The target is a bacterial protein of the PqqD family. Its sequence is: MVAFADRVAVPSHVLVRVLDGESVFLNLETERYFGLDETGTRMWQLLTSLPSIDAVYQQLLAEYEVDADLLRMNLEDLLQRLVTNGLLHVTPNNSGTPPAV

The site is a mostly helical surface bordered by a short strand, with acidic side chains scattered around hydrophobic ones. The binder is a nanobody, numbered sequentially along its chain, and it starts as: EVQLVESGGGVVQPGGSLRLSCAASGFTIDDYILYWYRQAAGIERELIASIGSFGGTYYVDSVKGRFTISRDNSENTMYLQMNSLRAEDTGLYYCAARKWVGFLRDDYWGQGTLVTVSS

Everything said here about structures and binding comes from computational prediction, not from measurement.

At the start, the binder's Asp31, Ile33, Ser53 and Phe54, in CDR1 and CDR2, gather around the target helix bearing Asp77 and Arg81. Binder Tyr58 and framework Leu47 rest on target Leu70, while CDR3 lies along the target's strand and neighbouring Asp37. Each round mutates the parent, meaning the best binder so far.

Round 1 tries Ile33Lys+Gly102Trp. Ile33 rests against target Asp77, and Gly102, in CDR3, shares a backbone hydrogen bond with target Gly35. Put simply, the pair is predicted to make the binder stick far less tightly, and it is dropped. No reliable pose emerges. Tryptophan may crowd the strand, but the lysine could also be responsible.

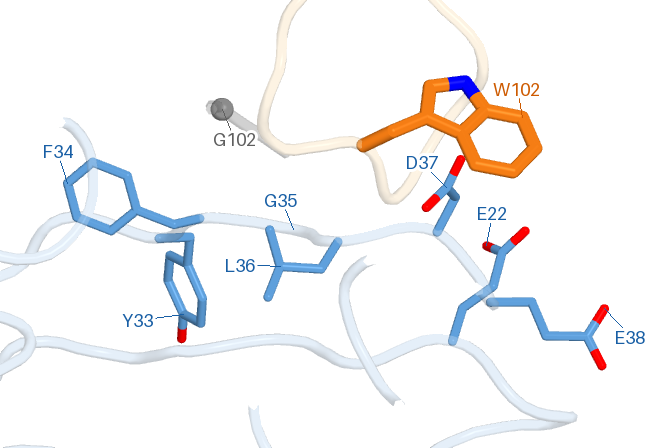
Gly102Trp is laid onto the parent's pose near target Phe34, Gly35 and Asp37, with the old side chain gray, the new one orange and target residues blue. The close-ups each come from a single predicted structure, whose polar contacts are dashed; the description keeps to bonds found in a majority of the models.

Round 2 brings Val101Thr+Phe103Tyr to CDR3. Val101 contacts target Phe34 and Arg81, while Phe103 grazes the strand. The predicted call is about the same binding, so the parent stays. Thr101 now meets target Leu78, Tyr103 has no lasting contact, and binder Phe54 and Trp100 lose some packing. The gains and losses may roughly cancel.

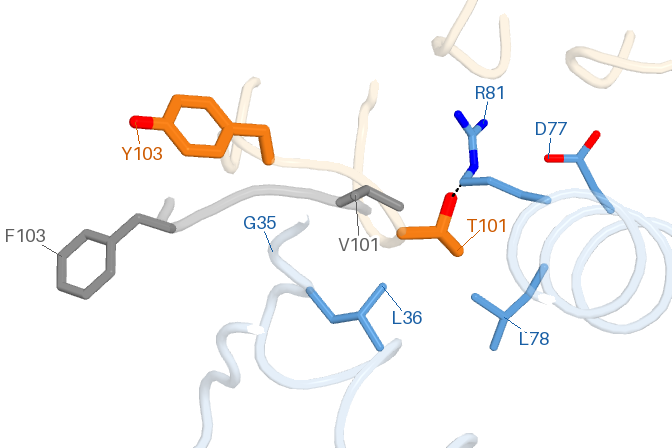
Val101Thr+Phe103Tyr is shown near target Gly35, Leu78 and Arg81, with the parent laid onto the new pose.

Round 3 tests Ser53Met+Gly102Arg. Ser53 hydrogen-bonds to target Asp77 and Arg81, and Gly102 to target Gly35. With these mutations, the target is expected to find the binder a far looser partner, and the parent stands. The variant cannot be placed with confidence. Methionine lacks serine's hydroxyl, a plausible cost, though arginine's effect cannot be separated from it.

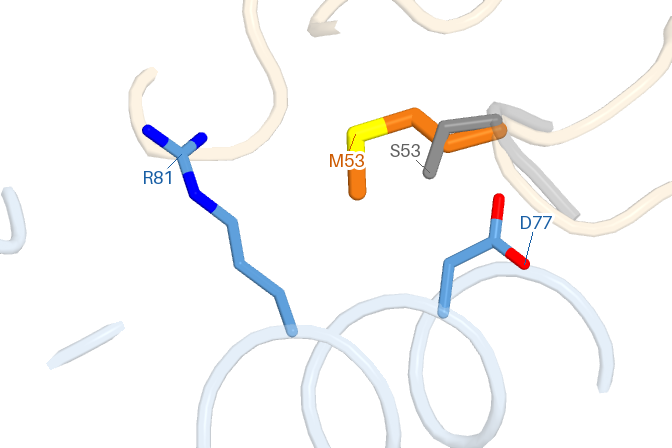
Ser53Met is shown beside target Asp77 and Arg81.

Round 4 makes Gly52Met+Arg105Asn. Gly52, in CDR2, brushes target Met73 and Asp77, and Arg105, in CDR3, forms a salt bridge with target Asp37. Carrying both, the binder is greatly impaired in modelled binding and is set aside. No dependable pose results, perhaps because methionine crowds the helix or because the positive charge is gone.

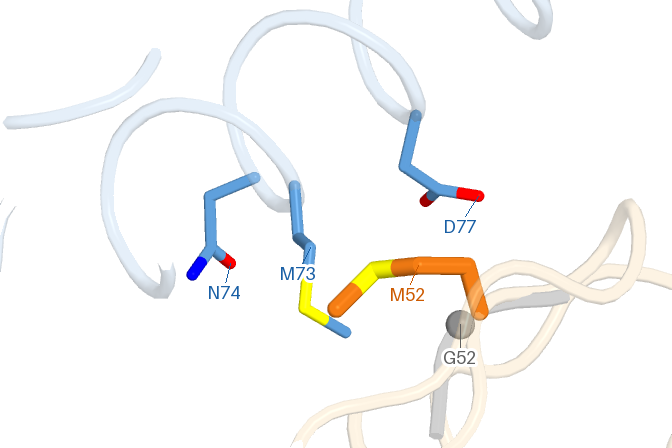
Gly52Met is shown near target Met73, Asn74 and Asp77.

Round 5 introduces Arg98His+Gly102Ser in CDR3. Arg98 pairs with target Asp37, and Gly102 bonds to the backbone of target Gly35. Incorporating them is predicted to boost affinity, and this becomes the parent. His98 hardly reaches Asp37, while Ser102 keeps the backbone bond. Binder Trp100 trades target Leu36 for Thr39 and Asn74. The loop may settle more favourably, but neither mutation can take sole credit.

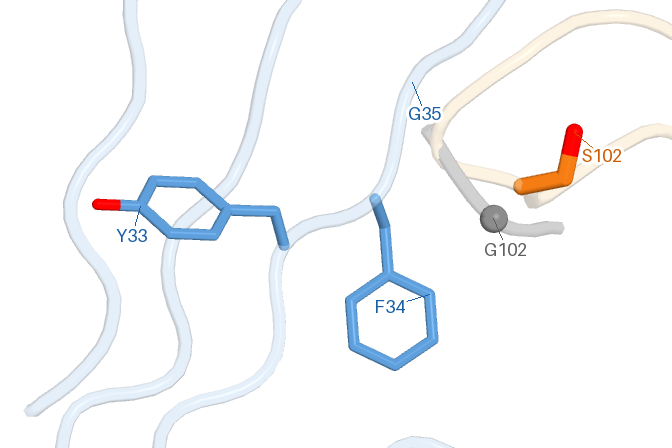
Gly102Ser is shown beside target Tyr33, Phe34 and Gly35.

Round 6 tries Val101Glu+Phe103Tyr. Val101 lies against target Phe34 and Arg81, and Phe103 now against target Tyr33. Put simply, the pair makes the binder stick more tightly in the prediction, and both are carried forward. Glu101 keeps the Phe34 contact, while Tyr103 only skims target Gly35. These sparser contacts do not explain the gain.

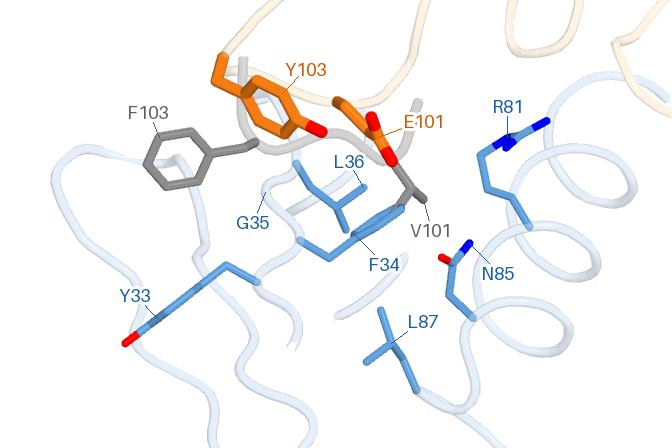
Val101Glu+Phe103Tyr is shown near target Tyr33, Phe34, Gly35 and Arg81.

Round 7 tests Ser50Asp+Ser102Gly. Ser50, in CDR2, lightly touches target Leu70 and Met73. Ser102 bonds to target Gly35 and nestles against Leu36 and Asp37. The predicted call is sharply reduced binding, so the parent remains. No trustworthy pose is found. Since the starting design accommodates Gly102, suspicion leans toward Asp50, a new charge beside hydrophobic residues on an acidic surface.

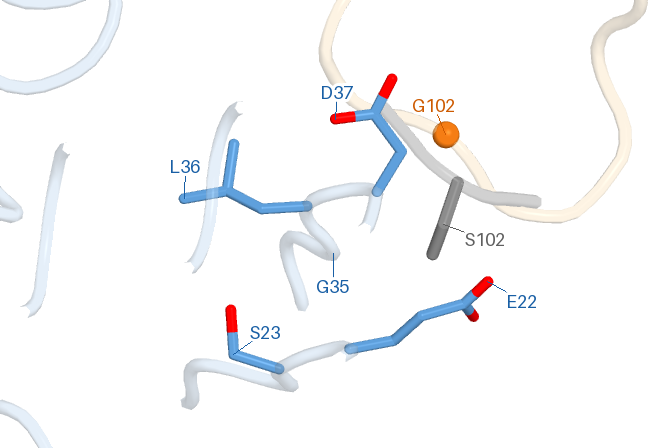
Ser102Gly is laid onto the parent's pose near target Gly35, Leu36 and Asp37.

Round 8 makes Tyr58Ile+Ser102Asp. Tyr58, in CDR2, covers target Asp67, Asp69 and Leu70, and Ser102 sits along target Gly35 to Asp37. The target is expected to find this variant a much looser partner, and it is discarded. Its placement is uncertain. Losing the broad ring could hurt, as could repulsion between the new aspartate and Asp37.

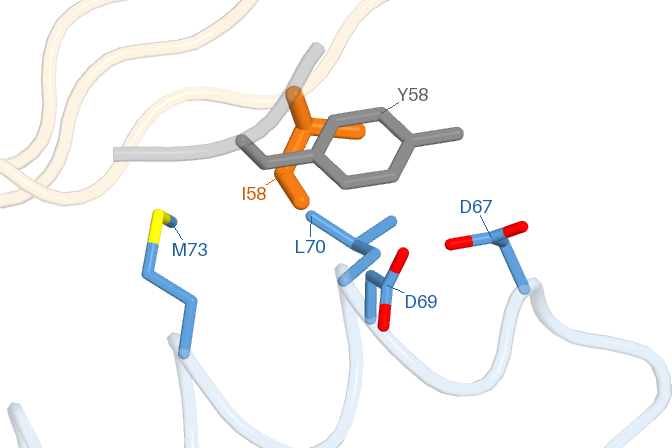
Tyr58Ile is shown beside target Asp67, Asp69 and Leu70.

Round 9 brings Phe54Tyr+Thr57Trp to CDR2. Phe54 lies across target Asp77, Gln80 and Arg81, and Thr57 grazes target Met73. Carrying these, the binder is impaired in predicted binding, and the parent is kept. Tyr54 retains only Gln80 and Trp57 still just grazes Met73, although binder Trp100 gains target Arg81. The larger side chains seem to fit the helix less well.

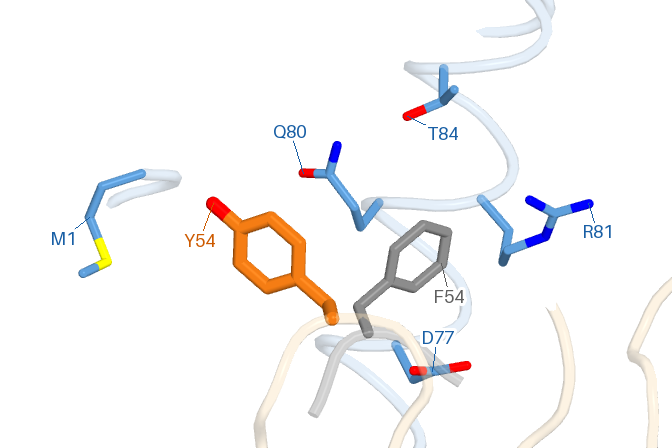
Phe54Tyr is shown beside target Asp77, Gln80 and Arg81.

Round 10 introduces Phe54Trp+Tyr103Gly. Phe54 has the same helix contacts, and Tyr103 scarcely meets target Gly35. Incorporating them is predicted to reduce affinity greatly, so neither is kept. Trp54 misses target Arg81, binder Ser53 loses its hydrogen bond to that residue, and framework Lys64 loses its salt bridge to target Asp69. The bigger ring may displace CDR2, and glycine may loosen CDR3.

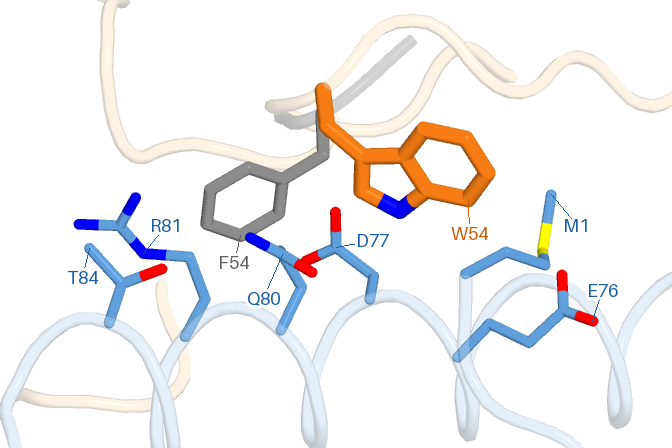
Phe54Trp is shown near target Asp77, Gln80 and Arg81.

Round 11 tries Tyr35Ser+Trp100Gly. The binder's Tyr35, in CDR1, brushes target Asn74. Trp100 sits among target Gly40, Met43, Asn74 and Leu78 and hydrogen-bonds to Asp37 and Asp77. Put simply, the binder is predicted to stick less tightly, and the parent stays. Neither new residue holds a contact. Removing the large buried ring is the likelier cause.

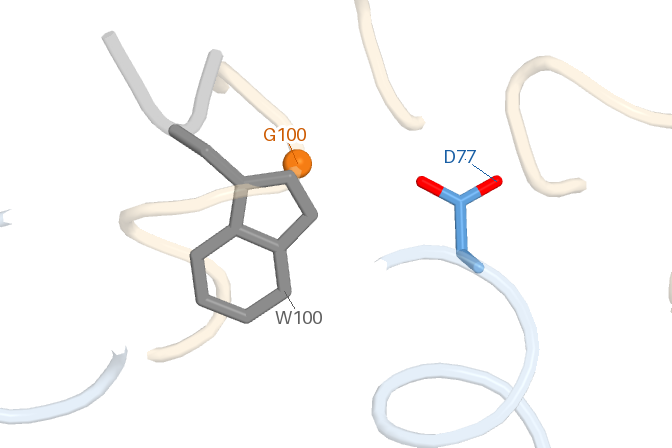
Trp100Gly is shown near target Asp77, with the parent laid onto the new pose.

Round 12 tests Tyr103Phe+Arg105Lys. Tyr103 skims target Gly35, and Arg105 now forms a salt bridge with target Glu22. The predicted call is enhanced binding, giving a new parent. Phe103 settles against target Val24, Tyr33, Phe34 and Gly35, and Lys105 pairs with both Glu22 and Glu38. A ring without a hydroxyl may suit this largely nonpolar patch, and lysine may fit better between the acids.

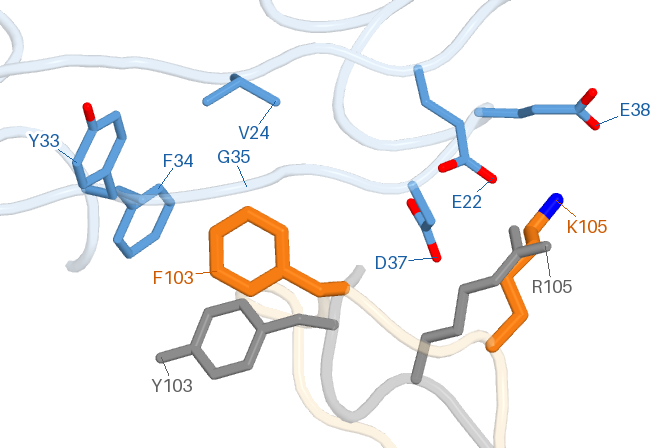
Tyr103Phe+Arg105Lys is shown near target Glu22, Val24, Tyr33, Phe34 and Glu38.

Round 13 makes Trp100Arg+Glu101Thr. Trp100 lies among target Gly40, Met43, Asn74 and Leu78, and Glu101 touches target Phe34. The target is expected to find this binder a far looser partner, and it is dropped. Arg100 engages only Asn74, Thr101 reaches target Leu36 and Arg81, and binder Phe103 leaves Phe34. Arginine is probably a poor substitute for a ring among hydrophobic side chains.

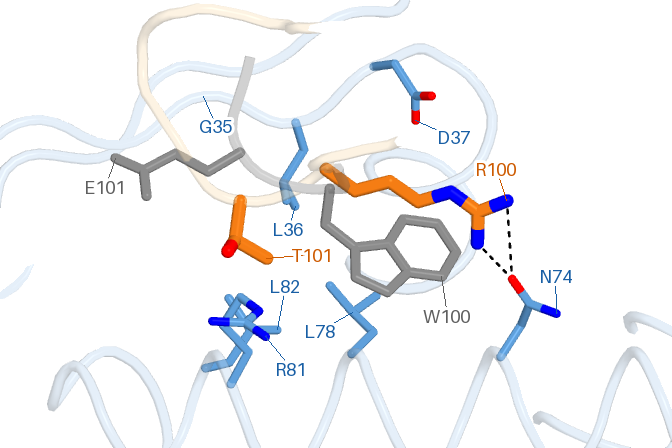
Trp100Arg+Glu101Thr is shown near target Leu36, Asn74, Leu78 and Arg81.

Round 14 introduces Phe54Gly+Glu101Val. Phe54 covers target Asp77, Gln80 and Arg81, and Glu101 rests on target Phe34. Carrying the pair, the binder is severely impaired in computed binding, so the parent stands. Gly54 keeps just a backbone hydrogen bond to Asp77, Val101 contacts Phe34 and Arg81, and binder Phe103 leaves target Gly35. The lost ring packing apparently goes uncompensated here.

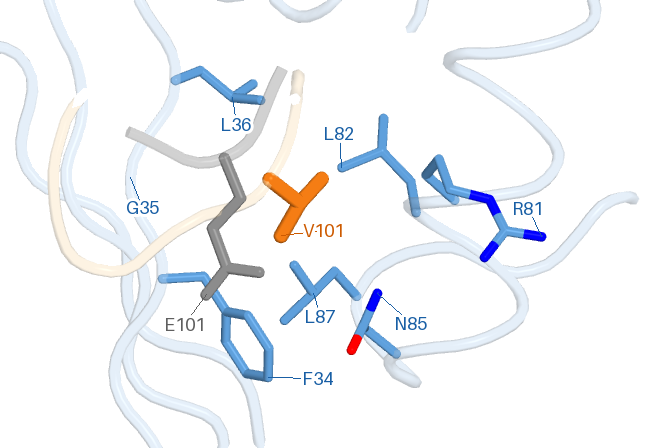
Glu101Val is shown near target Phe34, Leu36 and Arg81.

Round 15 tries Phe54Gly+Glu101Thr+Asp106Pro. Phe54 and Glu101 begin with those same contacts, and Asp106, in CDR3, has no lasting one. Incorporating all three is predicted to boost affinity, and they enter the parent. The pose shifts. Thr101 lies on target Gly35 and Leu36 and bonds backbone to backbone with Asp37. Binder Trp100 leaves target Gly40, Met43 and Asn74 for Phe34, while binder Asp30 and Tyr35 gain hydrogen bonds to target Arg81 and Asn74, respectively. Round 14 also has Gly54, so the difference lies with Thr101, Pro106 or both. Proline stays clear of the target but may reshape the loop.

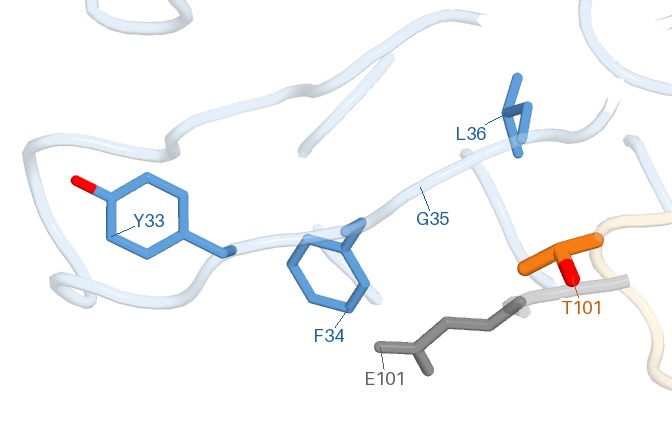
Glu101Thr is shown beside target Phe34, Gly35 and Leu36.

Round 16 tests Ser53Asp+Tyr58Ala+Thr101Glu. Ser53 bonds to target Asp77 and Arg81, Tyr58 covers target Asp67, Asp69 and Leu70, and Thr101 follows the strand. Put simply, the binder is predicted to stick far less tightly, and the parent remains. No convincing pose appears. Repulsion from Asp77, the missing ring and a charge against the strand are all possible causes.

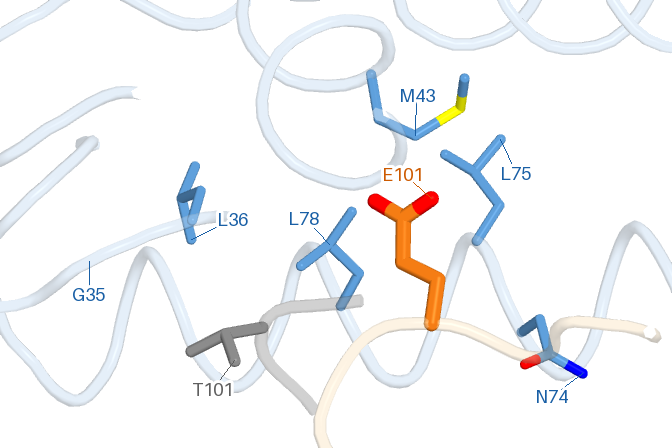
Thr101Glu is laid onto the parent's pose near target Leu36, Met43 and Leu78.

Round 17 makes Ile33Lys+Gly52Phe. Ile33 leans on target Asp77, and Gly52 brushes target Met73 and Asp77. The predicted call is greatly reduced binding, so neither is kept. The pose is unresolved. Lysine might seem to suit Asp77, but as in rounds 1 and 4, there may be too little room for longer side chains beside this helix.

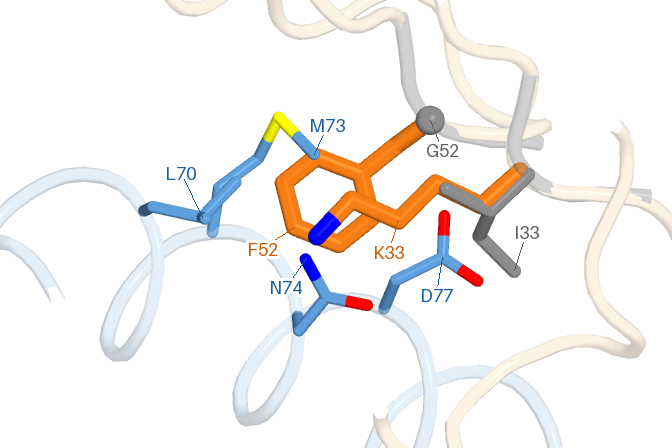
Ile33Lys+Gly52Phe is laid onto the parent's pose near target Met73, Asn74 and Asp77.

Round 18 introduces Gly54Lys+Thr101Glu. Gly54 bonds through its backbone to target Asp77, and Thr101 lies along target Gly35 to Asp37. The target is expected to find this a much looser partner, and the parent stays. The variant has no reliable placement. Glu101 is tolerated in round 6, so if it is at fault, the shifted pose may be burying its charge. Lys54 may also contribute.

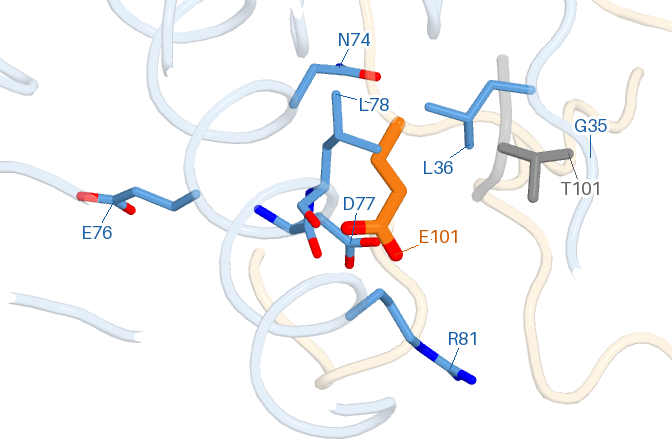
Thr101Glu is laid onto the parent's pose near target Leu36, Asp77 and Leu78.

The best design overall comes from round 15 and is predicted to bind far better than the start. It carries Phe54Gly+Arg98His+Val101Thr+Gly102Ser+Arg105Lys+Asp106Pro, and its sequence is: EVQLVESGGGVVQPGGSLRLSCAASGFTIDDYILYWYRQAAGIERELIASIGSGGGTYYVDSVKGRFTISRDNSENTMYLQMNSLRAEDTGLYYCAAHKWTSFLKPDYWGQGTLVTVSS

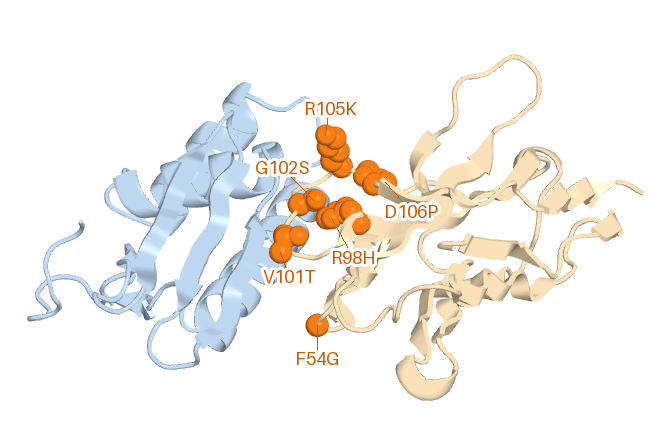
The whole final complex is shown with the target pale blue, the binder pale orange and the side chains that differ from the start as orange spheres.

For this target, the predictions favor a CDR3 that pairs aromatic packing with backbone hydrogen bonding. In the final pose, binder Trp100 lies against target Phe34, Leu36, Leu78, Arg81 and Leu82, and binder Phe103 sits among target Met43, Leu60, Leu71 and Leu75. Between them, the small polar Thr101 and Ser102 hydrogen-bond to target Asp37. Binder Leu104 covers target Leu70, and Lys105 offers a positive charge to target Glu38.

Along the helix, they favor the binder's Asp31 opposite target Arg81, Ile33 against target Asp77, a small hydroxyl at 53 to bond with both, and a tyrosine ring at 58 over target Leu70. Binder position 54 depends on context: phenylalanine suits the earlier pose, and glycine succeeds only alongside Thr101 and Pro106.

The predictions argue against removing the binder's rings at 58 and 100, adding bulk at 52, 53 or 102, placing lysine at 33, and putting acids at 50, 53, 102 or, in the final pose, 101. Because every round combines mutations, these cautions are inferences about the individual positions.